User: What is the target, and where does the binder sit?
Target sequence: MKPWSWIPMTQAEDKKIWHVIDQQFQFAPSTTVFPSYHAPSPFITYEVDYEKREEIEQMLKRILTDLTVEGKRVMALDWNHQGYWIDPRRPFLRNEEGDWMIPAVPDGDYSFFIASDFRWGYLGHPWEGSITLFGEDMISAFQGTEIFMNEIRRG
Starting 84-residue minibinder: DLEIFLFKMVIKFLRRREPDGVSDEEIKEQAKALLERMLRILERRKGANEKAIEVVELLLNEVEKHPTAEEIAEAVEKRKKEYQ

The predicted pose of the binder on its target:
């Protein structure tokens, strides 16, 4: 089954994007030492409430739509696996397990949703069990929701 | 259903590891770290979700019990089917 809204990144695009992430976020994956990246200020890191998976997913799609100008795409990234360009105004088709191609709630891999110009983002950390929001627009949009999660750190 | 999410998460994690860069023992350590963090998060919640905690403990036991990632994934898949 092919996901209709998820456009696979080419290998060249993937390399370029992860090079920027490595440099800009100082990405240093770890199962035990956190944080594994330095998000641009302003940022807030929340502990995931796994009971709210559906609410988080629905809200993320809405926020991505609100923050993305029509005709622009969001980078949906999966470290060491296929990344995608997504148009948040199209339905996010689900794979055969009923899941997004890149999960909103981290489920064992680093999963990131980042504006194509890197001005805001949503970074999932599977080992910490956390979500880091960066950029004023992303933070303000999330804080305007009724989703409550415990704050771990901010900067 | 959080319990089903936990089964799916572990199976997905184990089956997506890159074989040429990570040993079975290293994969097991990574899975343990993931599950131990989940356990702490769940235990801190008000009105602790006892069924989810029991599933995490079951999953930790399956990770320890089998020598390879594939054998663990197969065992967890069977447990998931029994749960459903």
């Amino acid at each position: 089954m092919k996901p209709w809204s998820w456009i696979p990144m080419t290998q060249a695009e993937d390399k370029k994007i992860w090079h920027v992430i490595d440099q800009q976020f100082q990405f240093a994956p770890s199962t035990t030492v956190f944080p594994s990246y330095h998000a641009p200020s302003p940022f807030i890191t929340y502990e995931v409430d796994y009971e709210k998976r559906e609410e988080i997913e629905q809200m993320l799609k809405r926020i991505l739509t609100d923050l993305t100008v029509e005709g622009k795409r969001v980078m949906a990234l999966d470290w060491n696996h296929q990344g995608y360009w997504i148009d948040p105004r199209r339905p996010f088709l689900r794979n055969e397990e009923g899941d997004w191609m890149i999960p909103a709630v981290p489920d064992g891999d680093y999963s990131f949703f980042i504006a194509s110009d890197f001005r805001w983002g949503y970074l999932g950390h599977p080992w910490e069990g956390s979500i880091t929001l960066f950029g004023e627009d992303m933070i303000s949009a999330f804080q305007g929701t009724e989703i409550f999660m415990n704050e771990i750190r901010r900067g | 259903d959080l319990e089903i999410f936990l089964f799916k998460m572990v199976i997905k994690f184990l089956r997506r590891r890159e074989p040429d860069g990570v040993s079975d023992e290293e994969i097991k350590e990574q899975a343990k770290a993931l599950l131990e963090r989940m356990l702490r998060i769940l235990e801190r919640r008000k009105g602790a979700n006892e069924k989810a905690i029991e599933v995490v403990e079951l999953l930790l036991n399956e990770v320890e019990k089998h020598p390879t990632a594939e054998e663990i994934a197969e065992a967890v898949e069977k447990r998931k089917k029994e749960y459903q």

Expert: It is a DUF2716 domain-containing protein from Exiguobacterium. Two binder helices cover a site where the target's aromatic Y50 and W127 lie among acidic residues, including E47, D49, D78, D107 and D109. No binder here has been made or tested; structures and binding effects alike are predictions.

User: Round 1 mutates the binder: F to E at position 5, R to K at 45 and Q to E at 84. F5 touches target Y50, R53 and D107, R45 pairs with target D49, and Q84 has no stable partner. I claim this binds better than the start, our reference. Agree or disagree?

Expert: Disagree; predicted binding is far worse, and no reliable complex emerges. Replacing a ring with an acid beside target D107 may be responsible.

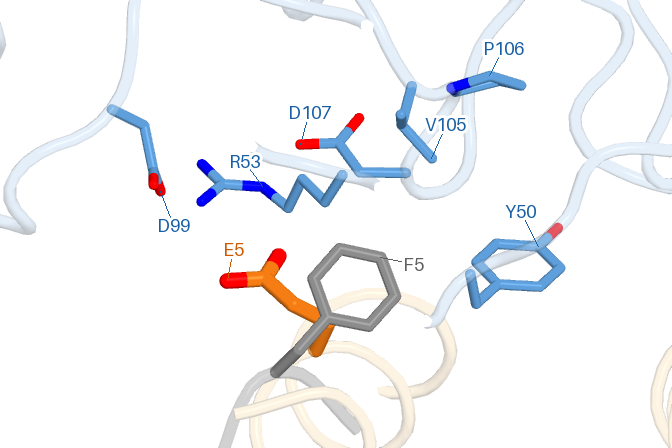
F to E at position 5 near target Y50, R53 and D107, with the old side chain gray, the new orange and target residues blue. Dashes in these pictures mark polar contacts in a single prediction; the text counts only contacts that most of the models share.

User: Round 2 tries L to F at position 2, F to L at 5 and M to P at 9. Between them, the originals cover target Y50, R53 and D107. How is recognition affected?

Expert: Predicted recognition suffers greatly, leaving the binder's placement uncertain. Proline may disrupt the first helix, though its effect is not isolated.

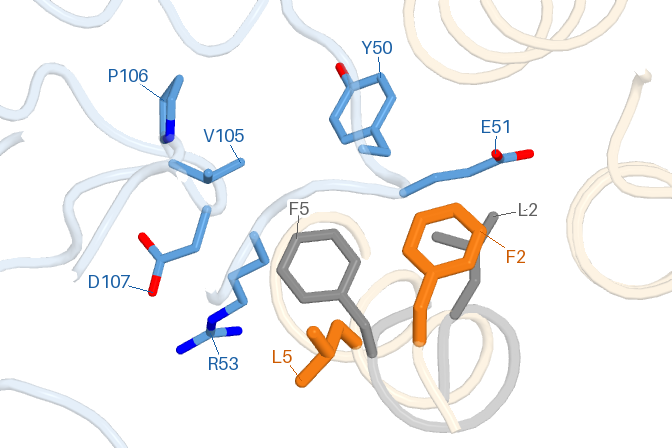
F to L at position 5 and L to F at 2, near target Y50 and R53.

User: Round 3 has L to R at position 34, I to M at 41 and R to N at 44. L34 touches target G108 and P126, I41 target E47 and Y50, and R44 target E47. Would this outcompete the reference?

Expert: No, it is expected to lose badly. Binder R34 hydrogen-bonds to target Y50 and P126, but M41 and N44 both lose target E47. The new bonds probably cannot repay the lost packing and salt bridging.

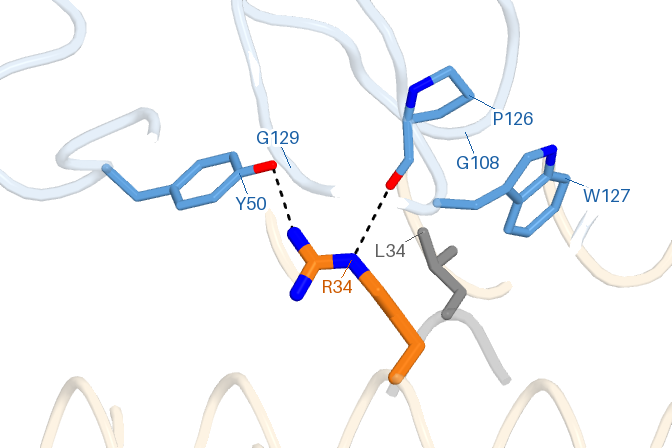
L to R at position 34, near target Y50, P126 and W127.

User: Round 4 brings E to Y at position 18, R to Y at 37 and R to K at 45. E18 grazes target N80, R37 rests against target W127 and E128, and R45 pairs with target D49. Does this bind less well?

Expert: Yes, far less well in the prediction. Binder Y18 reaches target H81, Y37 hydrogen-bonds to target E47, and K45 bridges target D49 and E51. Losing positive charge at 37, and binder R17's salt bridge to target D109, may outweigh these gains.

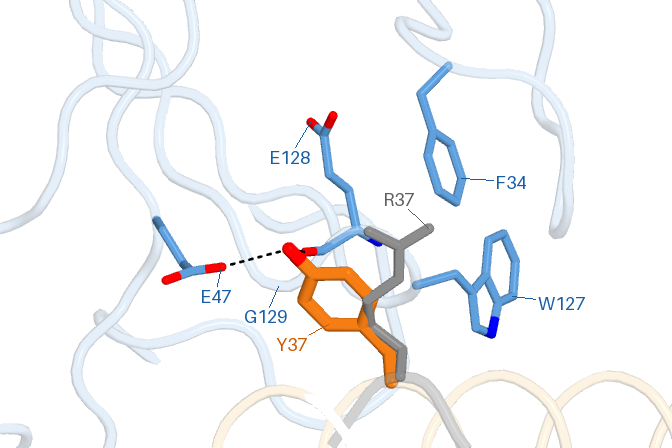
R to Y at position 37, near target E47, W127 and E128.

User: Round 5 takes F to W at position 5, R to K at 45 and Q to E at 84. Again, F5 meets target Y50, R53 and D107, R45 meets target D49, and Q84 is unpartnered. Is this beneficial for engagement?

Expert: Yes, it is predicted to be beneficial, and becomes the reference. Binder W5 and K45 keep those partners, while R16 gains a hydrogen bond to target H81. Only position 5 differs from round 1, so tryptophan beats glutamate there, plausibly through broad aromatic packing. The gain over the start belongs to the three mutations together.

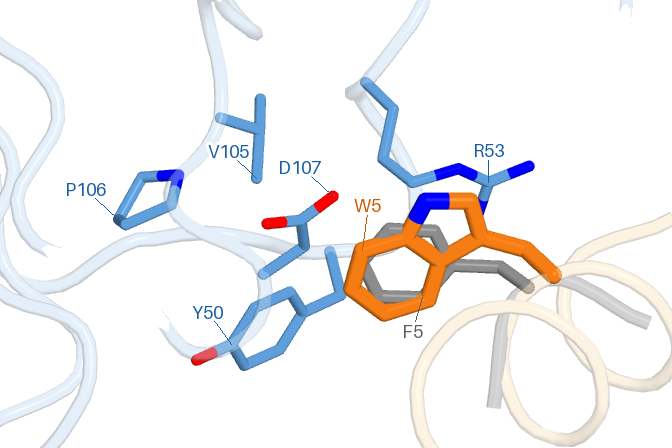
F to W at position 5, near target Y50, R53 and D107.

User: Round 6 tries R to A at position 17, L to P at 34 and I to N at 41. R17 pairs with target D109, L34 touches target G108 and P126, and I41 target E47, Y50 and G129. I claim it binds better. Agreed?

Expert: No; computed binding is far worse. Binder A17 loses the salt bridge, P34 only skims the surface, and N41 trades packing for a hydrogen bond to target V48's backbone. Proline may also distort the second helix.

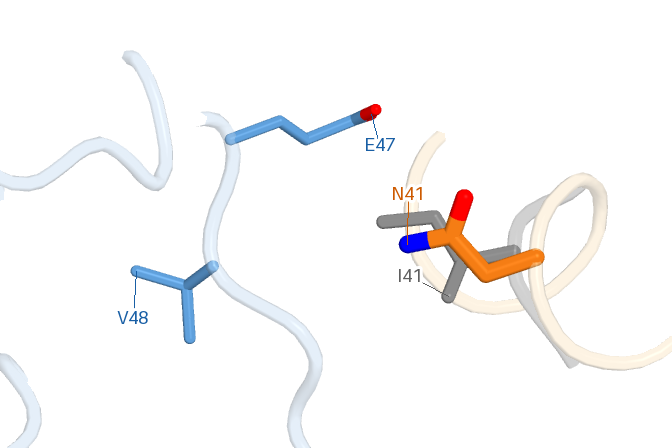
I to N at position 41 near target E47 and V48, with the old binder overlaid on the new pose.

User: Round 7 has D to L at position 1, L to F at 2 and F to L at 13. D1 grazes target R53 and E54, L2 touches target Y50 and R53, and F13 target G108 and W127. What happens to recognition?

Expert: Modelled recognition suffers. Binder L1 has no lasting contact, F2 exchanges target R53 for E51, and L13 loses target W127. The first helix may fit less snugly.

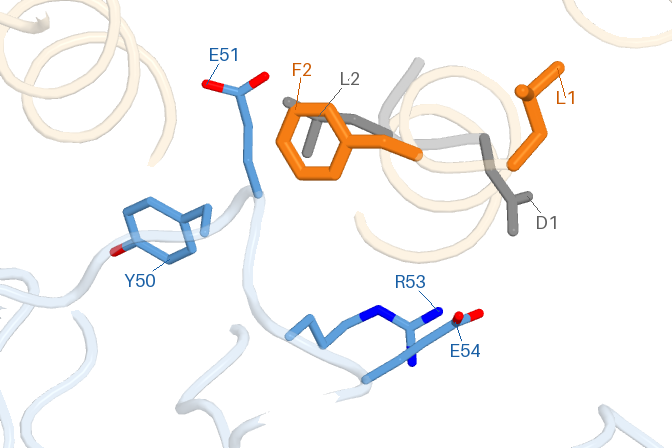
L to F at position 2 and D to L at 1, near target Y50, E51 and R53.

User: Round 8 combines L to F at position 2, L to Y at 34 and K to E at 45. L2 meets target Y50 and R53, L34 target G108 and P126, and K45 target D49. Would it outcompete the reference?

Expert: No, it is predicted to lose heavily, with no dependable binding arrangement. Crowding by the rings and repulsion from target D49 are both plausible.

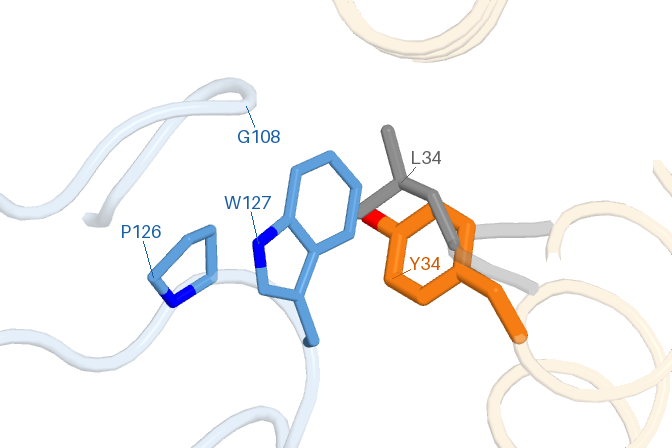
L to Y at position 34, near target G108, P126 and W127.

User: Round 9 uses L to Y at position 2, Q to L at 30 and K to A at 45. L2 touches target Y50 and R53, Q30 target W127, and K45 target D49. Does it bind less well?

Expert: Yes, predicted binding falls sharply. The binder shifts: Y2 exchanges target R53 for E51, L30 adds target T31, and A45 loses its partner. A bulkier position 2 and a missing salt bridge may unseat it.

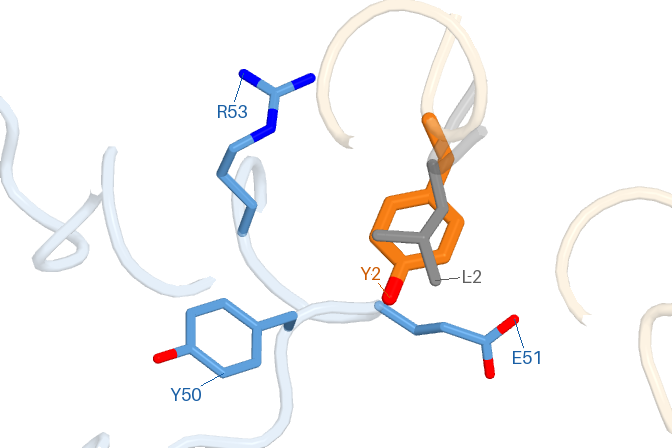
L to Y at position 2, near target Y50, E51 and R53.

User: Round 10 brings D to R at position 1, F to I at 13 and R to S at 16. D1 brushes target R53 and E54, F13 touches target G108 and W127, and R16 holds target D78, D109 and H81. Is that beneficial?

Expert: No, it is computed to be very detrimental, and the binder moves. Its I13 keeps both partners, but R1 and S16 hardly reach the target. Losing arginine's salt bridges at 16 is the likeliest cause.

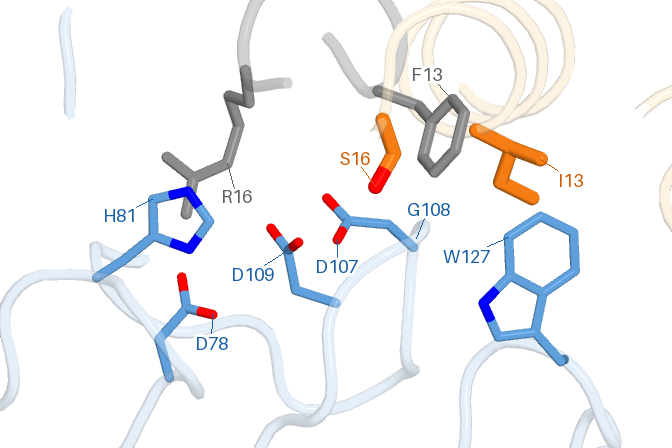
F to I at position 13 and R to S at 16, near target D78, D109 and W127.

User: Round 11 has R to T at position 16, L to W at 34 and R to N at 44. R16 holds target D78, D109 and H81, L34 target G108 and P126, and R44 target E47. A better binder: agree or disagree?

Expert: Disagree; it is predicted to be much worse. Binder T16 retains only target H81, N44 disengages, and W34 lies against target D107, G108 and W127. The larger ring apparently cannot offset the missing charge pairs.

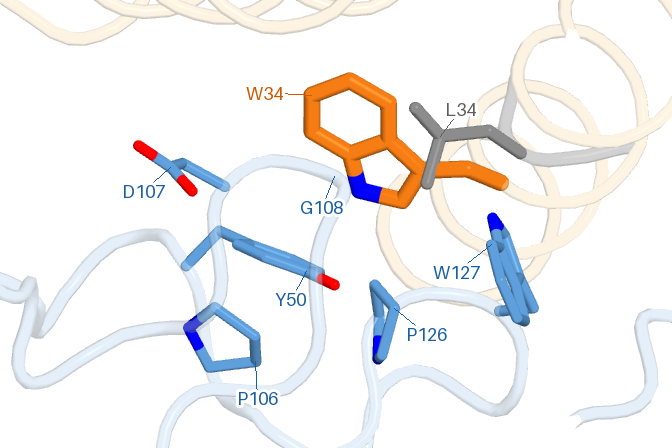
L to W at position 34, near target D107, G108 and W127.

User: Round 12 tries M to I at position 38, R to K at 44 and K to L at 45. The originals contact target Y50, E47 and D49, respectively. How does recognition respond?

Expert: Predicted recognition is essentially the same, so the reference stays. Each position keeps its partner, although binder L45 packs instead of forming a salt bridge, suggesting that this charge is dispensable here.

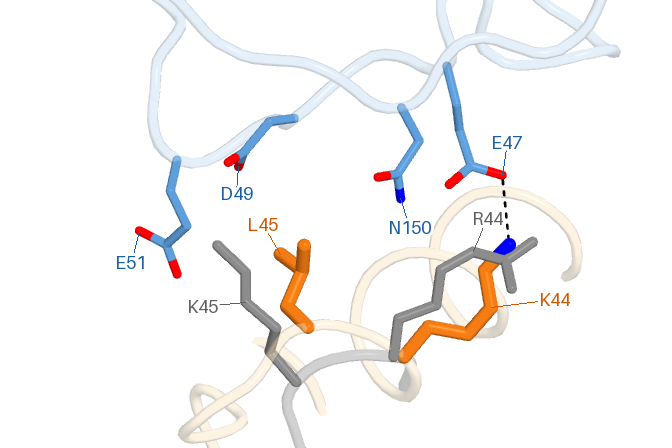
K to L at position 45 and R to K at 44, near target E47 and D49.

User: Round 13 takes D to F at position 1, R to M at 16 and E to D at 18. R16 holds target D78, D109 and H81, while D1 and E18 make only glancing contact. Would this outcompete the reference?

Expert: No, it is expected to fall far behind, and cannot be placed reliably. Methionine's inability to pair with the target's acids may explain it.

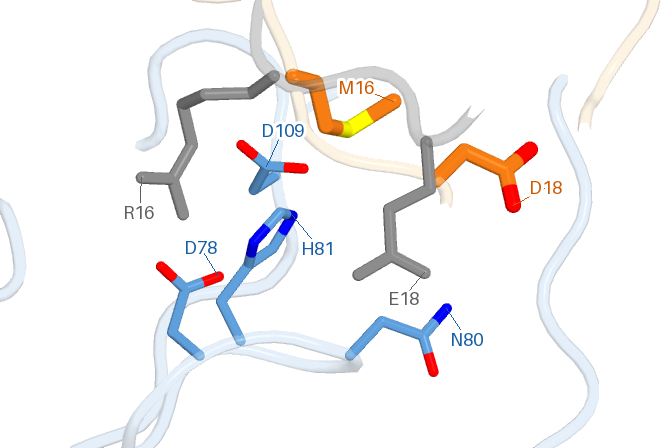
R to M at position 16 and E to D at 18, overlaid on the earlier pose near target D78, N80 and D109.

User: Round 14 uses L to S at position 2, E to Q at 18 and L to V at 34. L2 touches target Y50 and R53, E18 grazes target N80, and L34 meets target G108 and P126. Does it bind less well?

Expert: Yes, modelled binding is far weaker. Binder S2 and Q18 have no stable partners, and V34 touches only target W127. Shortening both leucines probably loosens the packing.

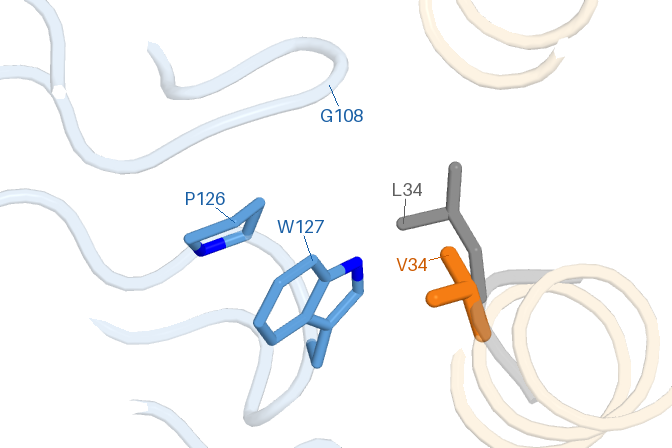
L to V at position 34, near target G108, P126 and W127.

User: Round 15 combines L to M at position 34, M to R at 38 and N to R at 49. L34 meets target G108 and P126, M38 touches target Y50, and N49 skims target E51. Does engagement benefit?

Expert: No, the predicted effect is strongly detrimental. Binder R38 hydrogen-bonds to target Y50 and P126, R49 pairs with target E51, and M34 touches only target W127. Burying a charge beside target Y50 may be costly.

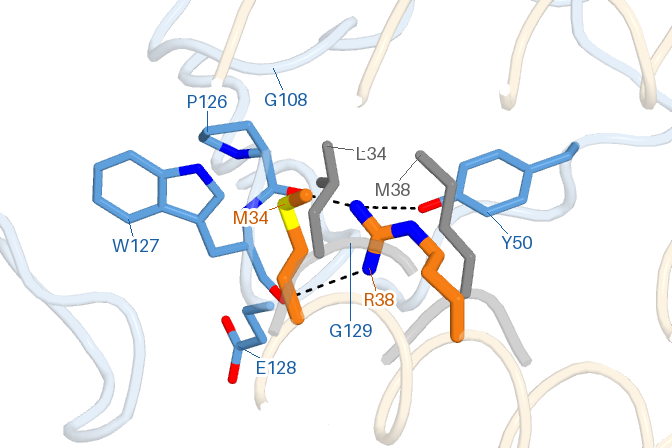
M to R at position 38 and L to M at 34, near target Y50, P126 and W127.

User: Round 16 has P to A at position 19, M to I at 38 and R to E at 40. M38 touches target Y50; the others lack stable partners. I claim it binds better. Agree or disagree?

Expert: Agree; it is predicted to bind better and becomes the reference. Binder I38 stays on target Y50, while A19 and E40 remain unpartnered. Binder R17 and D20 gain hydrogen bonds to target G108 and H81, respectively, and binder R37 pairs with target E47. Removing proline may settle the first helix, but no mutation earns sole credit.

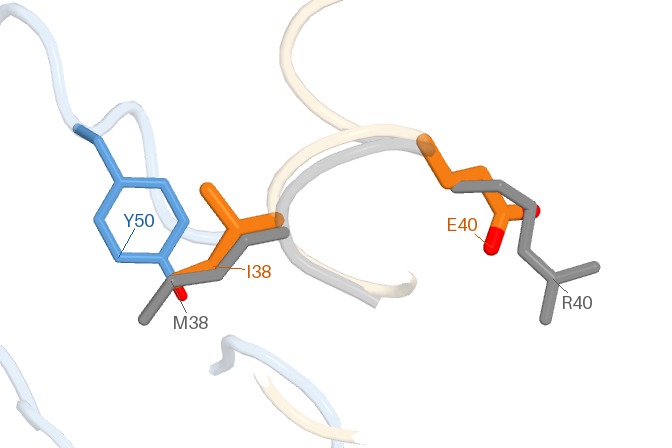
M to I at position 38 and R to E at 40, with target Y50.

User: Round 17 tries F to V at position 13, S to P at 23 and L to I at 34. F13 and L34 touch target G108 and W127, L34 also meets target P126, and S23 is unpartnered. What is the effect on recognition?

Expert: Computed recognition looks about the same, so the reference stands. Binder V13 keeps target G108, I34 keeps target G108 and W127, and P23 sits free in a loop. A new backbone hydrogen bond from binder Q30 to target W127 may offset the reduced packing.

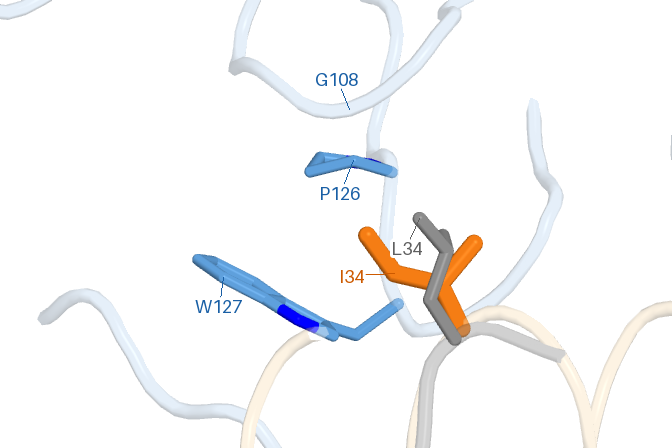
L to I at position 34, near target G108, P126 and W127.

User: Which design is best overall, and what does this target want?

Expert: The best predicted binder comes from round 16, carrying W5, K45 and E84 from round 5, plus A19, I38 and E40.
Its sequence: DLEIWLFKMVIKFLRRREADGVSDEEIKEQAKALLERILEILERKKGANEKAIEVVELLLNEVEKHPTAEEIAEAVEKRKKEYE

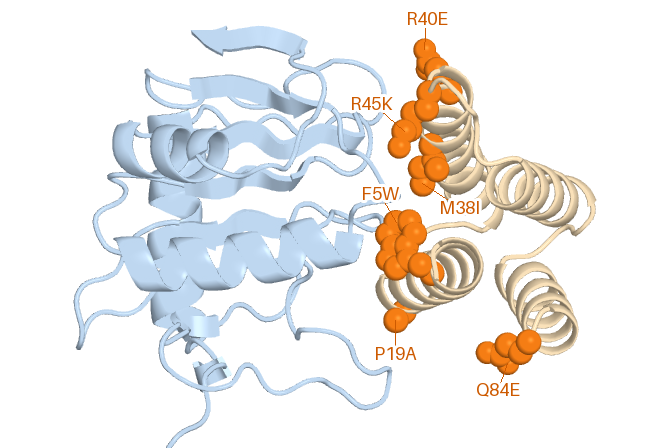
The final complex, with the target pale blue, the binder pale orange and side chains that differ from the start as orange spheres.

The predictions favor hydrophobic packing surrounded by positive charge. Binder L2, W5, I38 and I41 cover target Y50, while binder F13 and L34 cover target G108 and W127, where valine and isoleucine, respectively, are tolerated in combination. Binder R16 bridges target D78 and D109, and every variant replacing it fares far worse. Binder K8, K12 and R17 pair with target D99, D107 and D109, and binder R37 and R44 with target E47. Position 45 appears more forgiving.

The predictions disfavor an acid at binder position 5. Less certainly, because mutations come in groups, they also argue against prolines within the contacting helices, aromatic rings at 2 or 34, and arginine at the packing positions 34 and 38.